Target, a DUF2087 domain-containing protein from Lachnotalea glycerini (possibly a single domain of it): MIQNYLDKDNKIFILPKKKNKRMQVYEYLIDKFEQDRIYTEKEVNIIINDNHSFNDLCLIRRELVDYKLFSRLDNGTCYKRT

Starting design, an 87-residue minibinder: MKLTKNEKLKELFQNTQHAVHFYEYLKKEGIEINKLFLKFLKSLSEEEQKEYNKEQEYFKKLSEKEKQVVYDNAKDIYKEFKKIVKN

Co-folded model of the target and the binder:
């Protein structure tokens, strides 16, 4: 259950090692973004930082794209939910 | 190209959080700290050491329920670590 990976402030406090558990965390995180909205990288960073407590912005952002939950647009600086 | 053991540890500890949790698991279980892990820790940059220290302080503030989640996750990390050391 995703609740095991959230602290008292509902922030993700741990990045699971196992892929299936890590995917649950990333699915929770992607739900903080609106479908059909284009985000700048700065907007993405703010949302990611607001929802986790271990200061791992770049890894999380990259993995959201690698796991195909986010798509990086052709201009290289904008993102949308897949 | 074949990865060195240090490179394999960098892939295993995808972030400093995983390295911190691994260390805390070893302490909890009473497992002797392996020389390869000590070498990895000494190889950390100044910035990585600061992040490691911040994560250690954050770990200390976790509830016992939250610490148990950390230990369960660190057990998975430890299983992979043993494979790296064995080879």
């Amino acid at each position: 259950m995703i609740q095991n990976y959230l602290d008292k402030d509902n922030k993700i406090f741990i990045l699971p090692k196992k892929k299936n558990k890590r995917m649950q965390v990333y699915e929770y995180l992607i739900d903080k973004f609106e479908q059909d909205r284009i985000y700048t990288e700065k907007e993405v960073n703010i949302i990611i930082n607001d929802n986790h407590s271990f200061n791992d912005l770049c890894l999380i952002r990259r993995e959201l794209v690698d796991y195909k939950l986010f798509s990086r647009l052709d201009n290289g600086t904008c993102y949308k939910r897949t | 190209m074949k990865l060195t053991k240090n490179e394999k540890l960098k892939e295993l500890f995808q972030n400093t959080q995983h390295a911190v949790h691994f260390y805390e698991y070893l302490k909890k279980e009473g497992i002797e700290i392996n020389k390869l892990f000590l070498k990895f820790l000494k190889s950390l940059s100044e910035e990585e050491q600061k992040e490691y220290n911040k994560e250690q302080e954050y770990f200390k503030k976790l509830s016992e329920k939250e610490k148990q989640v950390v230990y369960d996750n660190a057990k998975d990390i430890y299983k992979e670590f043993k494979k790296i050391v064995k080879n």

The site consists mostly of two target loops. One runs from nonpolar Phe13, Ile14, Leu15 and Pro16 into positively charged Lys17 and Lys18, and the other spans Ser53 to Asp56. Neighbouring target helices contribute Tyr5, Arg22, Leu59 and Glu63. All structures and binding effects here are model predictions, and experiments might show otherwise. Below, residues belong to the binder unless marked as the target's.

## Candidate 1

What does N15M/E66I do, making a loop position and a helix 5 position nonpolar?

Result: The candidate is predicted to bind far more weakly and is dropped. Originally, Asn15 hydrogen-bonds to target Asp56 and Glu66 rests against target Phe13. The variant cannot be placed reliably, so its contacts and each substitution's share of the loss are unknown.

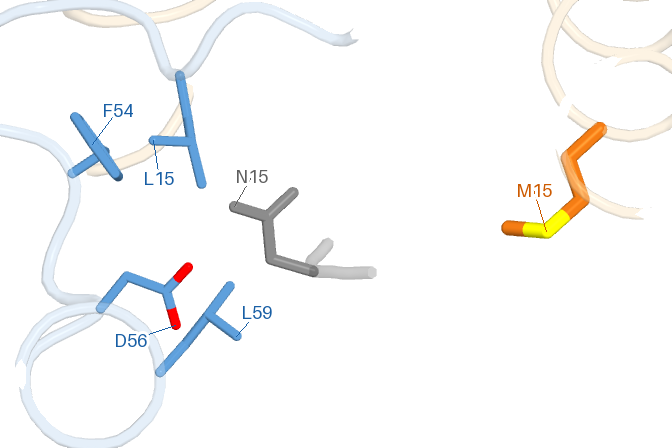
N15M overlaid on the earlier pose near target Asp56 and Leu59, with the old side chain gray, the new one orange and target residues blue. In every panel, a dashed line is a polar contact in that particular model; the description keeps to bonds found in a majority of the models.

## Candidate 2

How does a charge reversal in helix 5, E66R, affect binding?

Result: Predicted binding is about the same, so Glu66 stays. Arginine keeps the contact with target Phe13, touches target Asp7 and hydrogen-bonds to the backbone of target Leu6, while Leu12 loses its backbone bond to target Lys17. Either charge seems acceptable here.

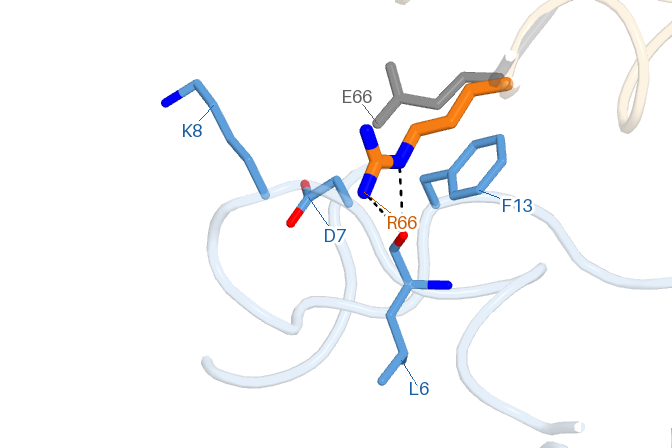
E66R beside target Leu6, Asp7 and Phe13.

## Candidate 3

What follows from Q14E, which turns an amide in helix 1 into an acid?

Result: This candidate is predicted to bind more tightly and becomes the working design. Where glutamine hydrogen-bonds to target Arg22, glutamate forms salt bridges with target Lys17 and Arg22. That attraction probably outweighs repulsion from nearby target Glu63.

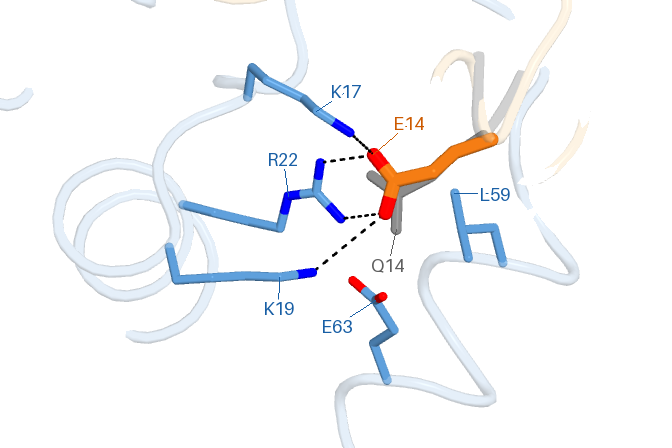
Q14E among target Lys17, Arg22 and Glu63.

## Candidate 4

E14D/V69S shrinks side chains in helices 1 and 5. What happens?

Result: Much weaker binding is predicted, and neither substitution is kept. Aspartate loses the salt bridges, presumably for lack of reach. Serine trades valine's packing against target Tyr5, Phe13 and Ile14 for a hydrogen bond to the backbone of target Asn4. Either loss could be responsible.

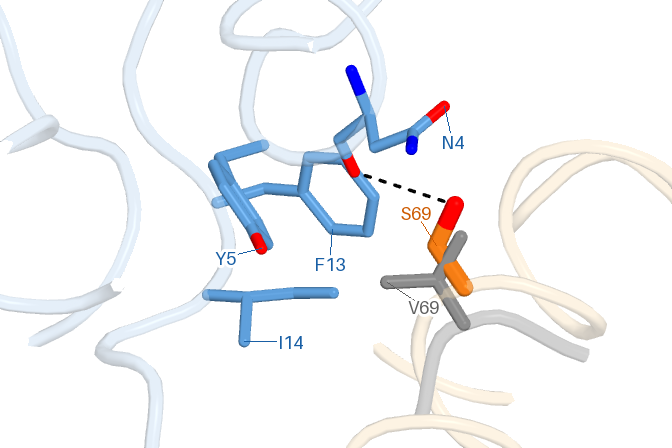
V69S with target Asn4, Tyr5, Phe13 and Ile14.

## Candidate 5

What is the effect of trimming two helix 5 side chains with N73G/D76A?

Result: The pair is predicted to bind far more weakly and is discarded. In the working design, Asn73 hydrogen-bonds to the backbone of target Leu15 and Lys17, and Asp76 forms a salt bridge with target Lys18. Glycine and alanine lack the groups for this, and glycine may loosen the helix, but no trustworthy structure emerges to show it.

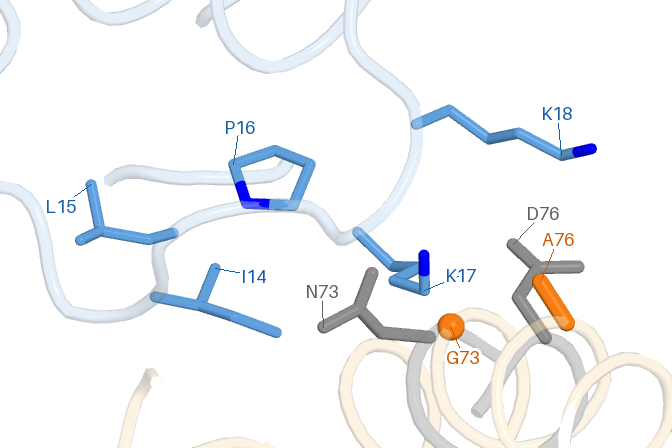
N73G/D76A along target Ile14 to Lys18.

## Candidate 6

How does an aromatic ring in helix 5, D76Y, fare?

Result: It is predicted to bind more weakly, so Asp76 remains. Tyrosine still lies against target Lys17 and Lys18 but forfeits the salt bridge to the latter. Bulk apparently cannot replace negative charge beside these lysines.

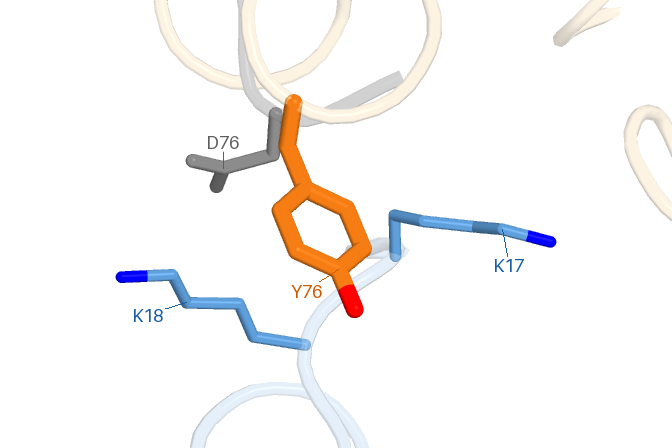
D76Y next to target Lys17 and Lys18.

## Candidate 7

What does N15S change in the loop after helix 1?

Result: Modelled binding hardly moves, and the working design keeps Asn15. Serine preserves the hydrogen bond to target Asp56 while giving up asparagine's packing there, suggesting that a small polar group suffices.

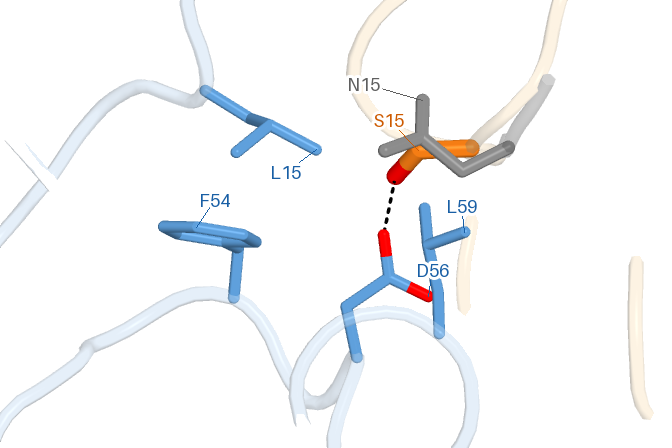
N15S near target Phe54, Asp56 and Leu59.

## Candidate 8

H18W/N73I makes helices 2 and 5 more hydrophobic. How does binding respond?

Result: The candidate is predicted to bind much more weakly and is set aside. Tryptophan retains histidine's bond to the backbone of target Leu15 and adds packing. Isoleucine packs too, but cannot make asparagine's hydrogen bonds to the target backbone. Their loss is a plausible cause, although the substitutions are not tested separately.

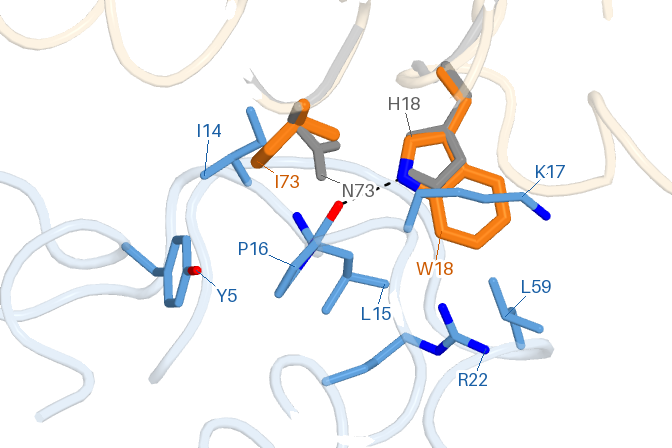
H18W/N73I around target Ile14 to Lys17 and Arg22.

## Candidate 9

What comes of H18Y/Y58H, which exchanges ring types between helices 2 and 4?

Result: Tighter binding is predicted, and both substitutions enter the working design. Tyr18 hydrogen-bonds to the backbone of target Leu15, Pro16 and Lys17, where histidine reaches only the first. His58 keeps tyrosine's contacts with target Phe13 and Ser53 and adds a bond to the latter's backbone. Either set of new bonds may explain the gain. Meanwhile, Glu14 switches its charge pairing from target Lys17 and Arg22 to target Arg62.

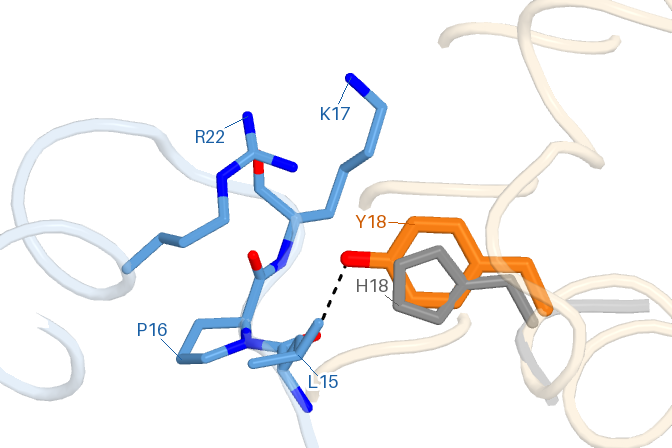
H18Y with target Leu15, Pro16, Lys17 and Arg22.

## Candidate 10

How does E14D/Q17M, a shorter acid plus a nonpolar residue in helix 2, compare?

Result: It is predicted to bind more weakly and is not kept. Aspartate again finds no lasting partner, losing the bridge to target Arg62. Methionine touches target Ile14 and Phe54 but lacks glutamine's hydrogen bonds to the backbone of target Phe13 and Leu15. Both losses may contribute.

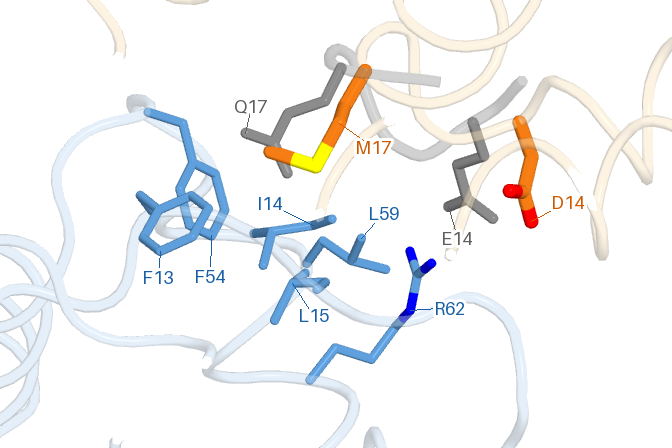
E14D/Q17M near target Phe13, Leu15, Phe54 and Arg62.

## Candidate 11

What happens when L12V shortens a nonpolar side chain in helix 1?

Result: Predicted binding weakens, so Leu12 stays. Packing against target Lys17 gives way to a backbone hydrogen bond, and Gln17 loses its bond to target Leu15. Valine's lower preference for helices might underlie this rearrangement.

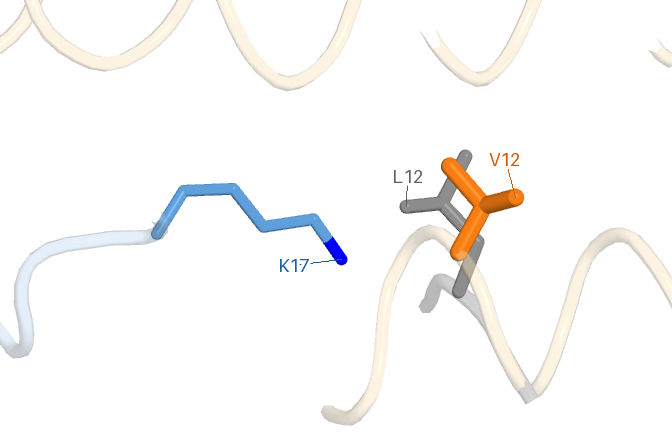
L12V beside target Lys17.

## Candidate 12

Does removing two methyl groups from helix 5, V69A, matter?

Result: The candidate is predicted to bind far more weakly, and Val69 is retained. Valine sits against target Tyr5 and Phe13, whereas alanine only grazes the patch. His21 and His58 also lose their packing on target Ile14 and Phe13, respectively. Valine's nonpolar bulk seems to seat the surrounding interface.

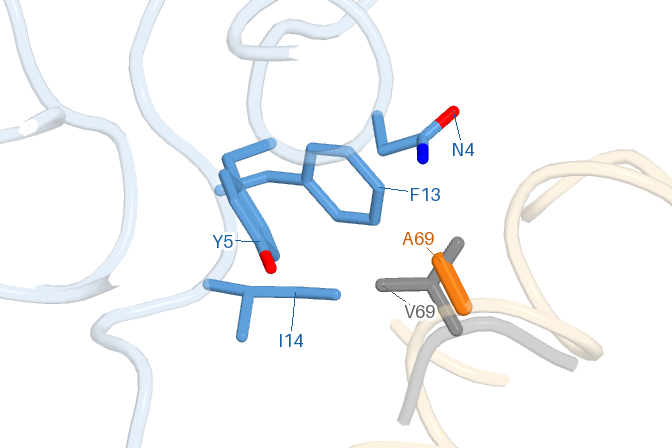
V69A facing target Tyr5, Phe13 and Ile14.

## Candidate 13

E51Q/E66P removes negative charges from helices 4 and 5. What is the outcome?

Result: Weaker binding is predicted, leaving the working design unchanged. Gln51 still hydrogen-bonds to target Asn55, now at its backbone. Pro66 keeps contact with target Phe13 but loses the one that glutamate by now makes with target Asp7. Proline may also strain the backbone, though neither substitution is isolated.

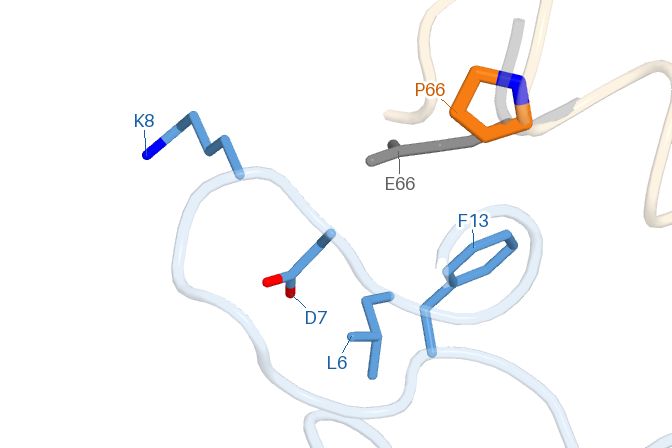
E66P near target Asp7 and Phe13.

## Candidate 14

What does a large ring in the loop, N15F, do?

Result: Predicted binding is essentially unchanged, and the substitution is not adopted. Asn15 at this stage touches only target Leu59, while phenylalanine also reaches target Leu15, Asp56 and Glu63. Leu12 and Tyr18 each lose an interaction with target Lys17, perhaps cancelling the benefit.

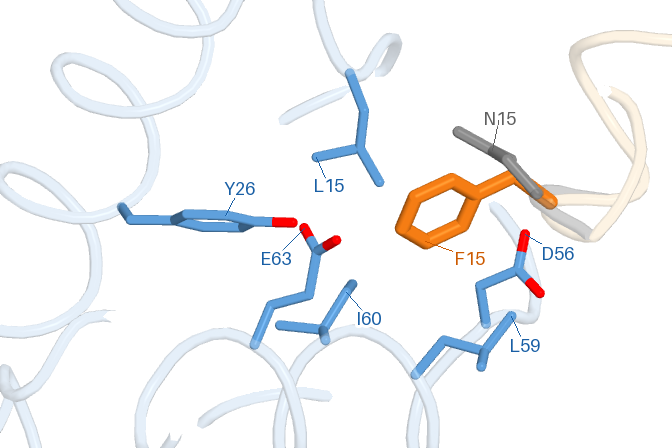
N15F among target Leu15, Asp56, Leu59 and Glu63.

## Candidate 15

How does E66L, a nonpolar replacement in helix 5, perform?

Result: It is predicted to bind more weakly, so glutamate stays. Both side chains lie against target Asp7 and Phe13, and these contacts do not explain the difference. Since arginine is tolerated, the position may prefer a long, charged side chain.

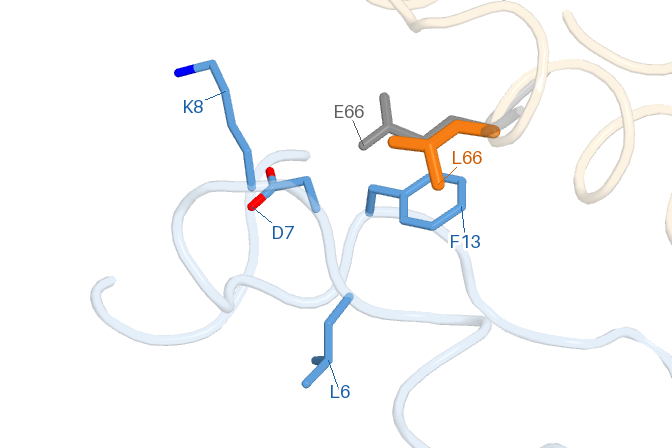
E66L beside target Asp7 and Phe13.

## Candidate 16

What if L12Y puts an aromatic side chain in helix 1?

Result: The model predicts weaker binding, and Leu12 is kept. Tyrosine meets target Lys17 as leucine does, and nothing is lost elsewhere, so the contacts offer no clear reason.

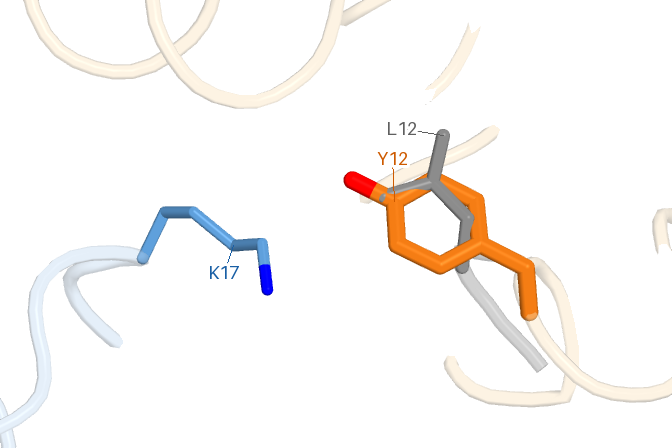
L12Y next to target Lys17.

## Candidate 17

What is the effect of D76P in helix 5?

Result: This candidate is predicted to bind more weakly and is dropped. Both residues touch target Lys17 and Lys18, and Asp76 no longer shows a salt bridge in the working design. Proline probably disturbs the helix and removes a longer-range attraction to the lysines.

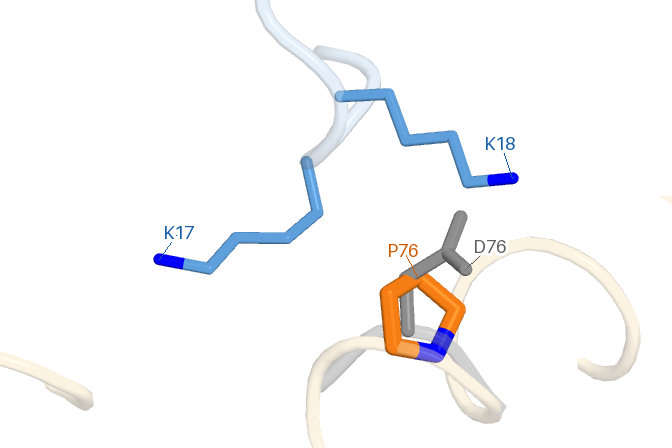
D76P with target Lys17 and Lys18.

## Candidate 18

How does N15S fare now that Tyr18 and His58 are present?

Result: It is predicted to bind more tightly and joins the working design. Serine restores the hydrogen bond to target Asp56 that Asn15 has lost, and Thr16 gains one to the backbone of target Asn55. In candidate 7, asparagine still makes the bond to target Asp56, which may be why serine adds nothing there.

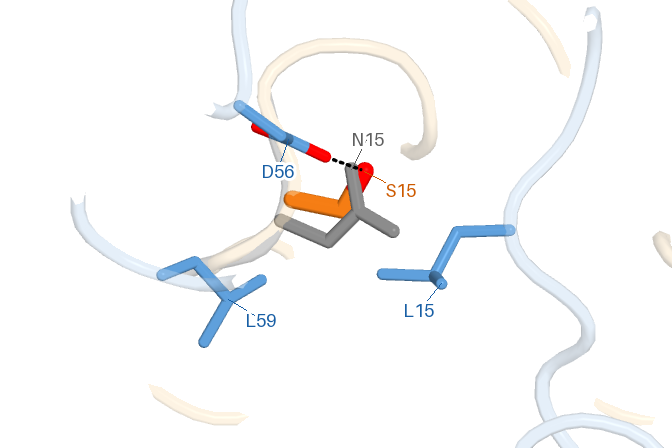
N15S near target Leu15, Asp56 and Leu59.

## Candidate 19

What does shortening a helix 4 side chain with E51S do?

Result: Predicted binding stays level, and Glu51 is retained. Serine loses the hydrogen bond to target Asn55, but Glu55 picks up one to that residue's backbone, possibly compensating.

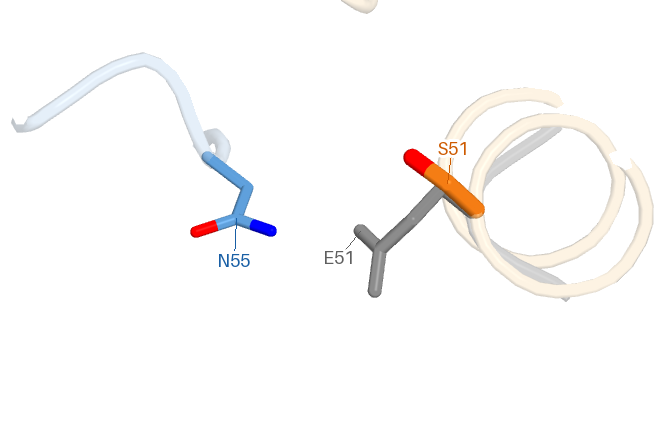
E51S and target Asn55.

## The final design

Candidate 18 is the best overall. It carries Q14E/N15S/H18Y/Y58H and is predicted to bind far more tightly than the starting design.

Final sequence: MKLTKNEKLKELFESTQYAVHFYEYLKKEGIEINKLFLKFLKSLSEEEQKEYNKEQEHFKKLSEKEKQVVYDNAKDIYKEFKKIVKN

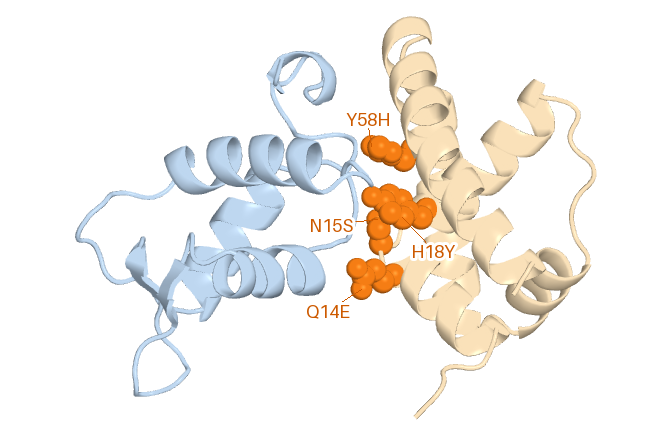
The final complex, with the target pale blue, the binder pale orange and the side chains changed by Q14E/N15S/H18Y/Y58H as orange spheres.

## What this target wants

The predictions favor side chains that hydrogen-bond to the exposed backbone of target Phe13 to Lys17, as Gln17, Tyr18 and Asn73 do, although these positions are changed only in pairs. They also favor nonpolar cover for target Tyr5, Phe13 and Ile14, with the clearest evidence for Val69. At the other target loop, His58 bonds to target Ser53, and small, polar Ser15 and Thr16 engage target Asn55 and Asp56.

Acids are favored near the target's basic residues: aspartate at position 76 and glutamate at 14, although Glu14's partners shift and neither shows a salt bridge in the final model. Position 66 accepts a long side chain of either charge, position 51 tolerates serine, and position 12 prefers leucine to valine or tyrosine.

The predictions argue against shrinking Val69, replacing Gln17, Glu66 or Asn73 with nonpolar residues, and putting proline in helix 5. Extra bulk alone brings no predicted gain, and a neutral substitution can be worth another try once the residues around it change.